# Minibinder design against a Sphingomonadaceae cupredoxin domain-containing protein

The target was a cupredoxin domain-containing protein from Sphingomonadaceae.

Target sequence: MKHIAYLAVAVALIAPSAAQNPARVEIVLANFKFTPSAISLKAGQPVTLHFVNQGSGGHDFTAPEFFKAATMDTATRAKLGKKGRIDLSAGDSADVTLTPKVGNYKVKCGHFLHAGFGMTGTIIVS

Starting binder sequence: SEEEMSDEEQEFYEKYAKHVKKTGILTKKDLKDFMKKNGIYDEEDFNIYGDLYFQFFKKRILALQ

All structures and outcomes below are predictions from a structural model and have not been verified by experiment.

Variant 1. Glu2→Asp + Phe57→His ranked lower than the starting design and could not be placed reliably on the target. Binder Glu2 had made no steady contact, whereas Phe57, in helix 3, had rested against target Leu113. Histidine may be too polar a partner for that leucine, though the pair did not isolate this.

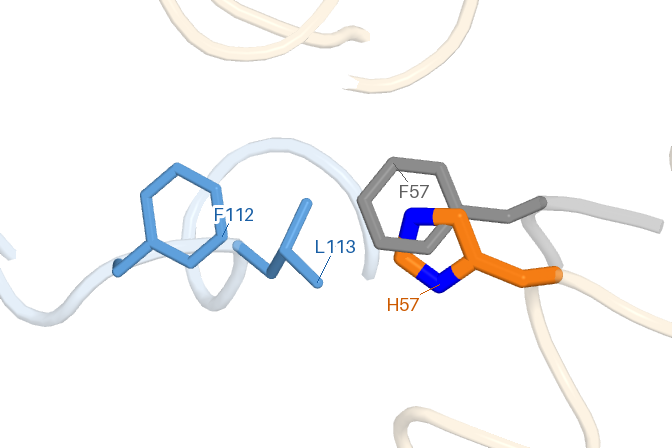
Phe57→His near target Phe112 and Leu113, with the old side chain gray, the new one orange and target residues blue. Only one of the repeated predictions is pictured each time, with dashes for its possible hydrogen bonds; only those that persist from model to model count as bonds in the text.

Variant 2. With Ile40→Val, the modelled interface improved greatly, and this became the working design. Both side chains, in the loop before binder helix 3, lay against target Phe112. Valine is one methyl group smaller and may fit more easily, but the contacts did not explain so large a gain.

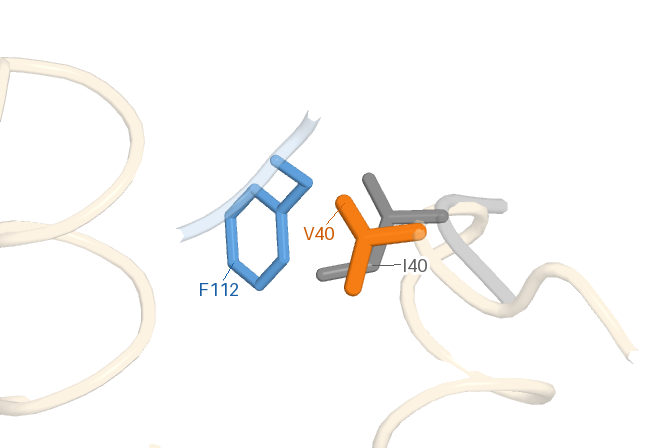
Ile40→Val beside target Phe112.

Variant 3. Met5→Glu + Phe12→Tyr + Tyr49→Gln ranked far lower than the working design, with no dependable binding position. Binder Met5 had only grazed target Gln-free loop-and-helix surface at Gly116, while Phe12 had met target Phe112 and Tyr49 target Phe32. All three mutations added polarity, which plausibly suited these nonpolar partners poorly.

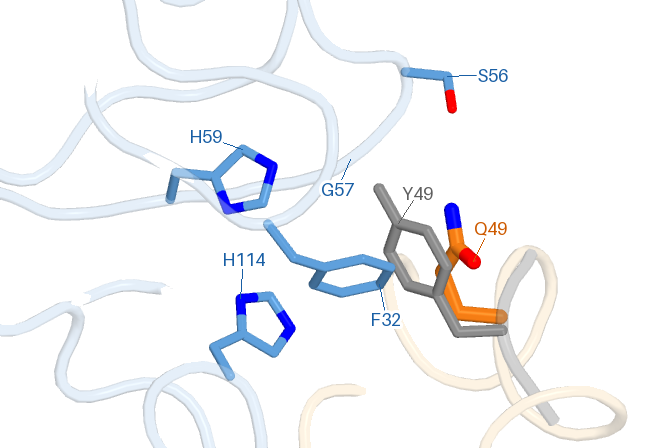
Tyr49→Gln with target Phe32, His59 and His114.

Variant 4. Glu4→Asp left the ranking essentially unchanged and was not kept. Glu4, in the binder's N-terminal loop, had brushed target Ala115, Gly116 and Thr120. The shorter aspartate kept the charge and still skimmed the first two, so little was apparently at stake.

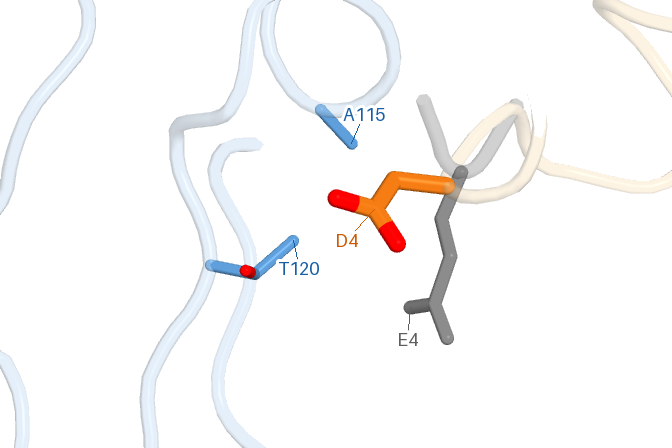
Glu4→Asp near target Ala115 and Thr120.

Variant 5. Glu3→Tyr + Glu9→Tyr + Tyr53→Thr was computed to be highly unfavorable, and the binder's placement became uncertain. Binder Glu3 had been peripheral, but Glu9, in helix 1, had lain against target Phe112 and Leu113 and hydrogen-bonded to the Leu113 backbone. Binder Tyr53 had covered target Leu113 and Phe117 and hydrogen-bonded to His114. A bulky ring at 9 or a short side chain at 53 could each have disrupted this central patch.

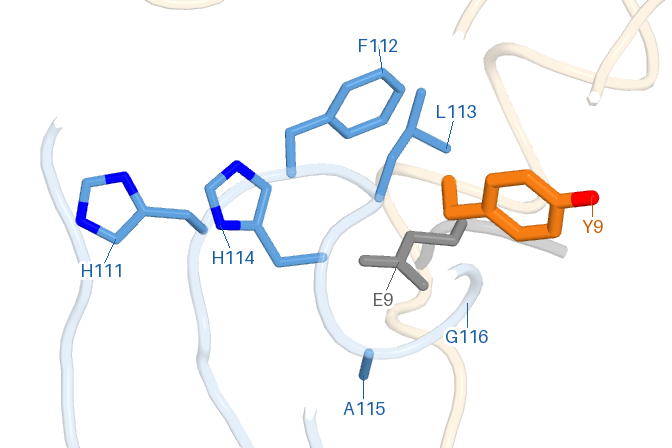
Glu9→Tyr beside the target stretch from His111 to Gly116.

Variant 6. Tyr49→Gln alone weakened the modelled interaction. Glutamine still reached target Phe32 from helix 3, and binder Tyr53 now touched that ring too. Keeping the contact was not enough, probably because an amide offers phenylalanine less nonpolar surface than an aromatic ring does.

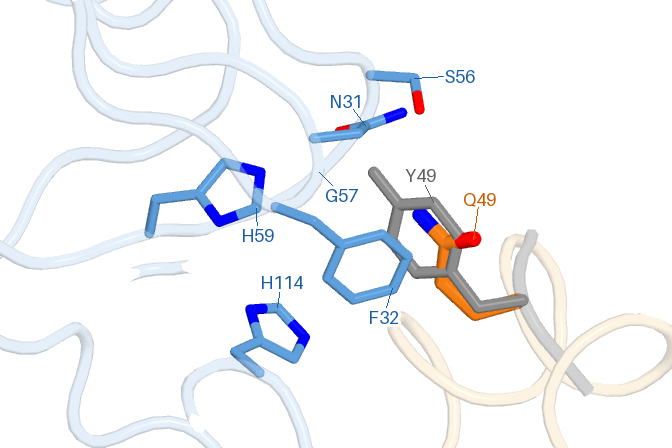
Tyr49→Gln with target Phe32 and nearby Asn31, His59 and His114.

Variant 7. The modelled interface deteriorated with Val40→Ala. Alanine still touched target Phe112, but its single methyl group presumably covered less of the ring. Since isoleucine had also ranked below valine, this binder position seemed to favor an intermediate size.

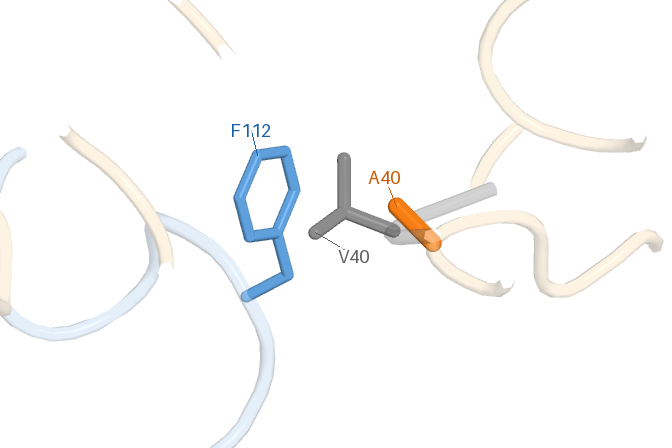
Val40→Ala beside target Phe112.

Variant 8. Glu2→Lys + Glu9→His + Ile48→Tyr ranked much lower and yielded no trustworthy complex. Binder Glu2 had lacked a steady partner, and Ile48 had only skirted target Ser56 and Gly57. Losing Glu9, with its hydrogen bond to the target backbone, was the likeliest cause, though the other mutations could have contributed.

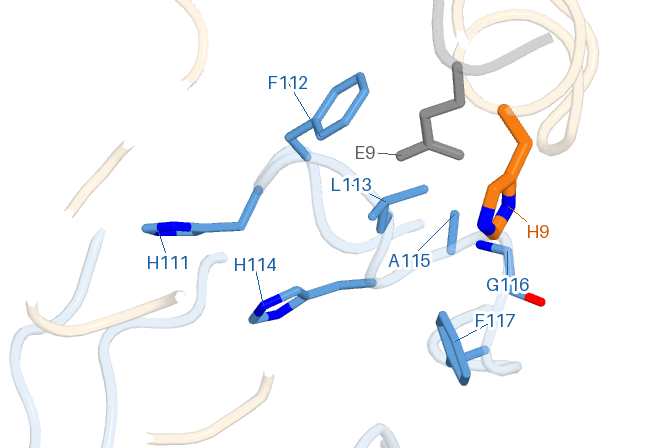
Glu9→His, laid onto the earlier design's pose, with target His111 through Phe117.

Variant 9. Glu2→Asp alone made no appreciable difference to the ranking and was set aside. Neither acid held a steady contact with the target. This suggested that Phe57→His had caused the decline in variant 1, although that pair was tested before Val40 was introduced.

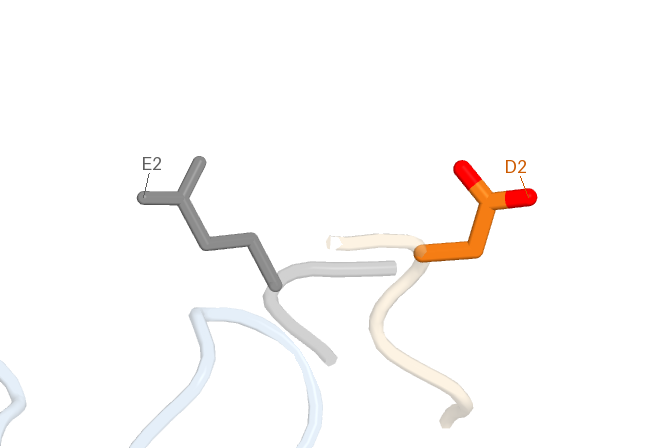
Glu2→Asp, with the old binder laid onto the new pose and no target residue close enough to draw.

Variant 10. Tyr53→Gln was computed to be unfavorable. Glutamine still lay against target Leu113 and Phe117, but exchanged the hydrogen bond to His114 for one to the Phe112 backbone. Binder Met5 also reached target Leu113, and binder Tyr49 touched target Gly57 and hydrogen-bonded to its backbone. These additions apparently could not replace a broad ring amid hydrophobic residues.

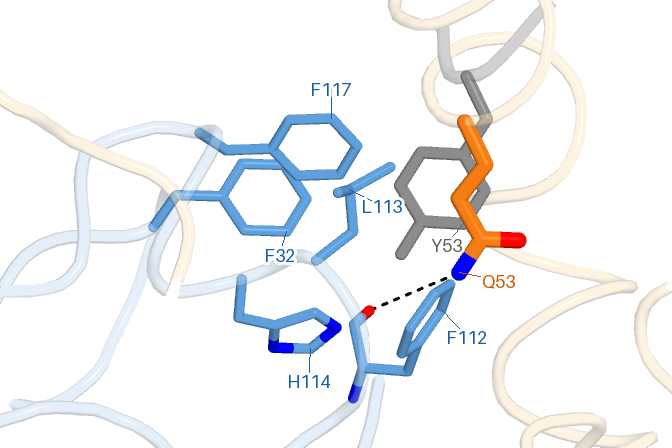
Tyr53→Gln among target Phe32, Phe112, Leu113, His114 and Phe117.

Variant 11. For Glu9→Asp + Phe12→Leu, the modelled interaction became far weaker, with no well-defined binding mode. Both helix 1 residues had bordered target Phe112. Aspartate keeps the charge but may fall short of the target's Leu113 backbone, while leucine gives up ring-to-ring contact. Their effects could not be separated.

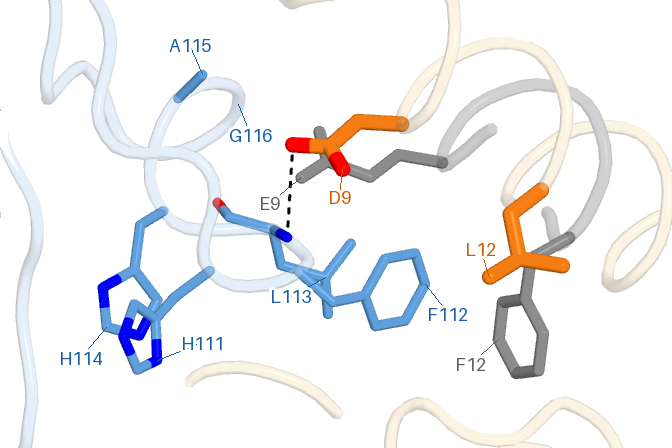
Glu9→Asp + Phe12→Leu beside target Phe112, Leu113 and their neighbors.

Variant 12. Glu9→Ile + Val40→Trp ranked lower, and the binder shifted on the target. Ile9, whose side chain cannot hydrogen-bond, sat against target Gly116 and Phe117 instead of Phe112 and Leu113, while Trp40 stayed on Phe112. Binder Tyr49 gained contacts with target His59 and His114, including a hydrogen bond to His59, but binder Phe57 left target Leu113. Either the lost anchor at 9 or the bulk at 40 could have caused the shift.

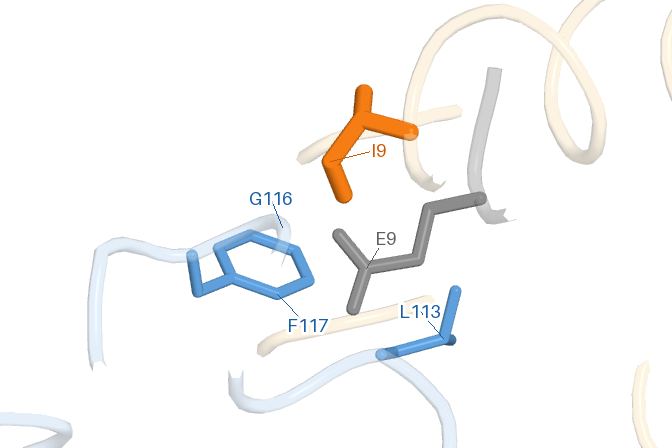
Glu9→Ile, with the old binder laid onto the new pose, near target Leu113, Gly116 and Phe117.

Variant 13. The modelled interface deteriorated sharply with Glu4→Asp + Tyr53→Arg, and the binder's position was left in doubt. Glu4→Asp had been neutral alone, pointing to Arg53. It probably introduced a poorly accommodated charge where tyrosine had covered target Leu113 and Phe117.

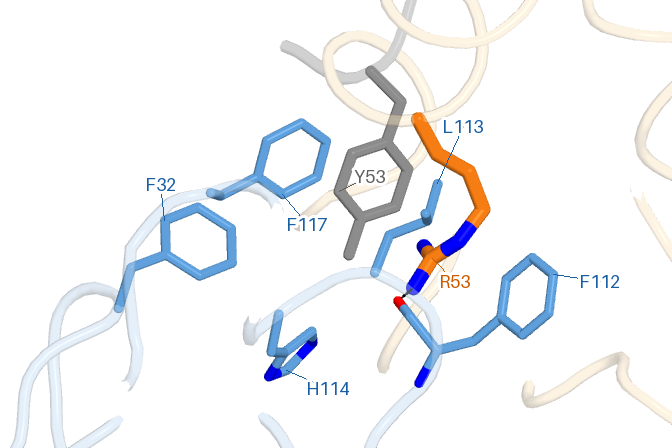
Tyr53→Arg among target Phe32, Leu113, His114 and Phe117.

Variant 14. Ser6→Asp + Tyr13→Phe strengthened the modelled interaction, and both mutations entered the working design. Binder Ser6 had scarcely reached Lys108, on a target strand, whereas Asp6 rested against it and formed a salt bridge. Binder position 13 had no steady target contact before or after. The charge pair was the more evident explanation, though Phe13 might have helped within the binder.

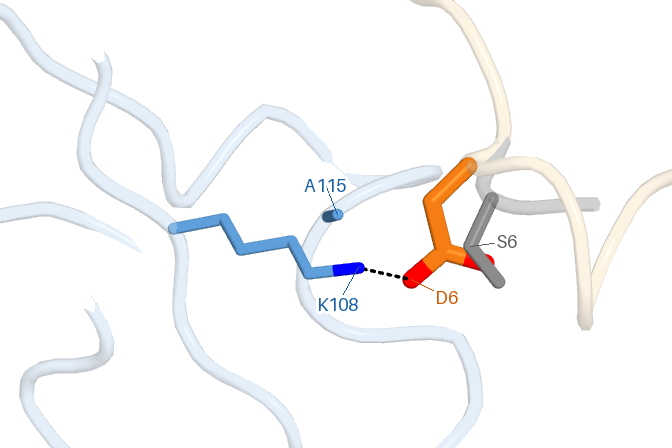
Ser6→Asp with target Lys108 and Ala115.

Variant 15. Glu8→Ser + Val40→Phe + Leu52→Ile ranked far lower. Binder Ser8 lost the contact glutamate had made with target Phe112, while Phe40 stayed against that ring. Ile52 kept target Phe117 but lost Phe32. Binder Asp6 also fitted less closely against target Lys108, and binder Glu9 lost a hydrogen bond to the target's Gly116 backbone. New contacts from binder Met5 to target Leu113 and binder Tyr49 to target His114 evidently did not compensate.

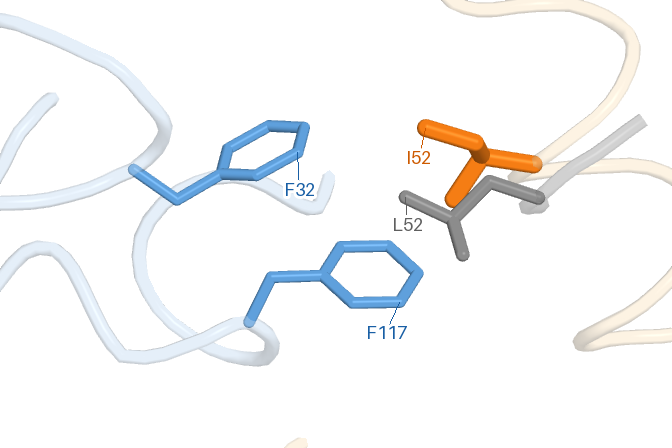
Leu52→Ile with target Phe32 and Phe117.

Variant 16. Glu2→Asp + Glu4→Asn + Asp7→Glu was computed to be favorable, and all three were carried forward. Binder Asn4 settled against target Gly116, which glutamate had only brushed, while positions 2 and 7 remained without steady partners. Binder Asp6 lost its close packing with target Lys108 but kept the salt bridge. A neutral amide may approach the glycine more easily than an acid, but this was not tested separately.

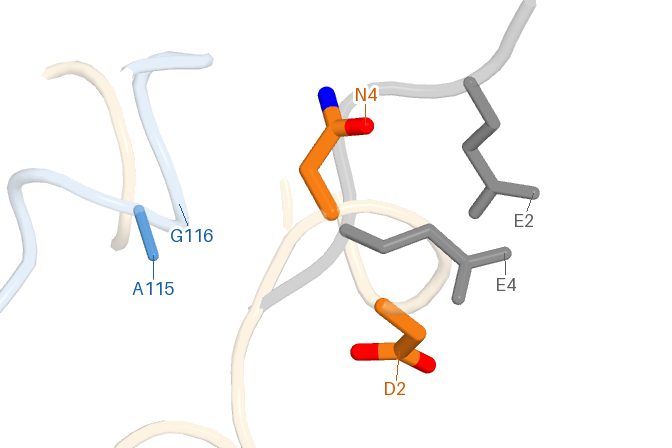
Glu4→Asn and Glu2→Asp, with target Ala115 and Gly116.

Variant 17. Ile48→Leu + Tyr53→Trp ranked higher and became the working design. Like isoleucine, binder Leu48 only grazed target Ser56 and Gly57. Trp53 gave up tyrosine's hydrogen bond but spread across target Phe32, Leu113, His114 and Phe117. New hydrogen bonds joined binder Glu44 to the target's Gly58 backbone and binder Asp45 to target His111, and binder Phe57 reached target Phe112. The larger ring probably filled the site better, though Leu48 may have shared in the gain.

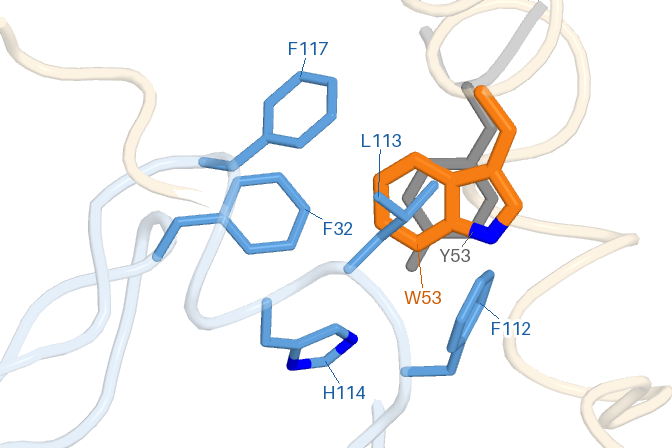
Tyr53→Trp among target Phe32, Phe112, Leu113, His114 and Phe117.

Variant 18. With Glu9→Leu + Phe57→Leu, the modelled interaction became much weaker. Binder Leu9 touched target Leu113, Gly116 and Phe117, but lost Phe112 and both backbone hydrogen bonds. Leu57 no longer held a steady target contact. The salt bridge to target Lys108 also disappeared, as did contacts from binder Trp53 to target His114 and binder Phe56 to target Leu113. Gains at binder Asp6, Glu8 and Leu52 did not offset this, suggesting that hydrophobicity alone was insufficient.

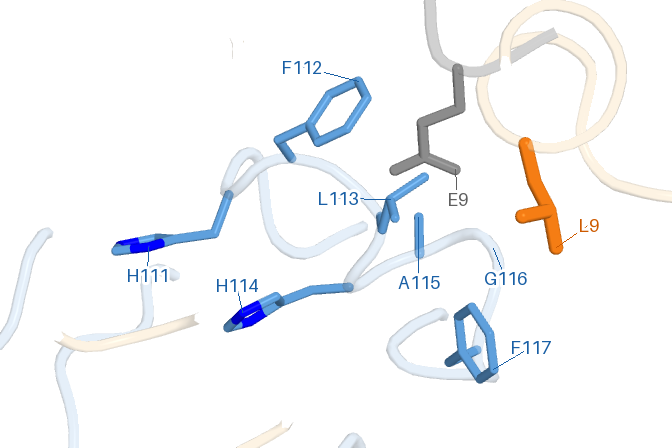
Glu9→Leu beside target His111 through Phe117.

The best design overall was variant 17, which ranked far higher than the start and had a confidently predicted interface. It carried Glu2→Asp + Glu4→Asn + Ser6→Asp + Asp7→Glu + Tyr13→Phe + Ile40→Val + Ile48→Leu + Tyr53→Trp.

Final binder sequence: SDENMDEEEQEFFEKYAKHVKKTGILTKKDLKDFMKKNGVYDEEDFNLYGDLWFQFFKKRILALQ

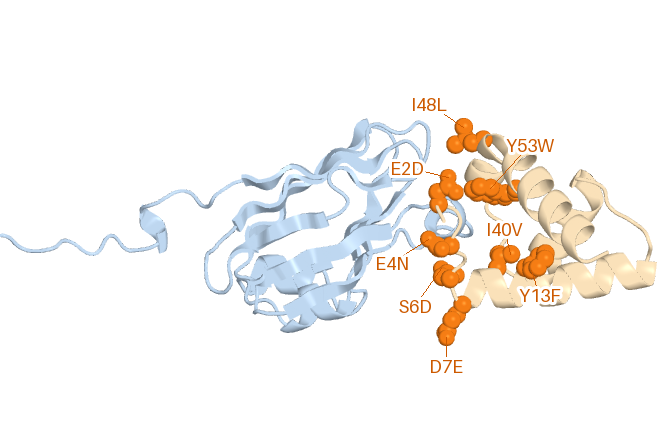
The final complex, with the target pale blue, the binder pale orange and side chains differing from the start as orange spheres.

The predictions favored a binder that covers the target's hydrophobic Phe32, Phe112, Leu113 and Phe117. On the binder, this meant a large aromatic at 53, with tryptophan in the best design, together with Tyr49, Leu52, Phe56 and Phe57. Binder Phe12, Met35 and Val40 surrounded target Phe112, and valine outranked both isoleucine and alanine at 40.

Acidic binder residues supplied the polar anchors: Glu9 to the target's Leu113 and Gly116 backbone, Asp6 to Lys108, Glu44 to the Gly58 backbone, and Asp45 to His111 and His114. Every variant replacing Glu9 ranked lower, though each carried other mutations. The predictions argued against glutamine at 49 or 53 and, less directly, against a small or charged residue at 53, a bulky ring at 40 and the loss of Phe12 or Phe57.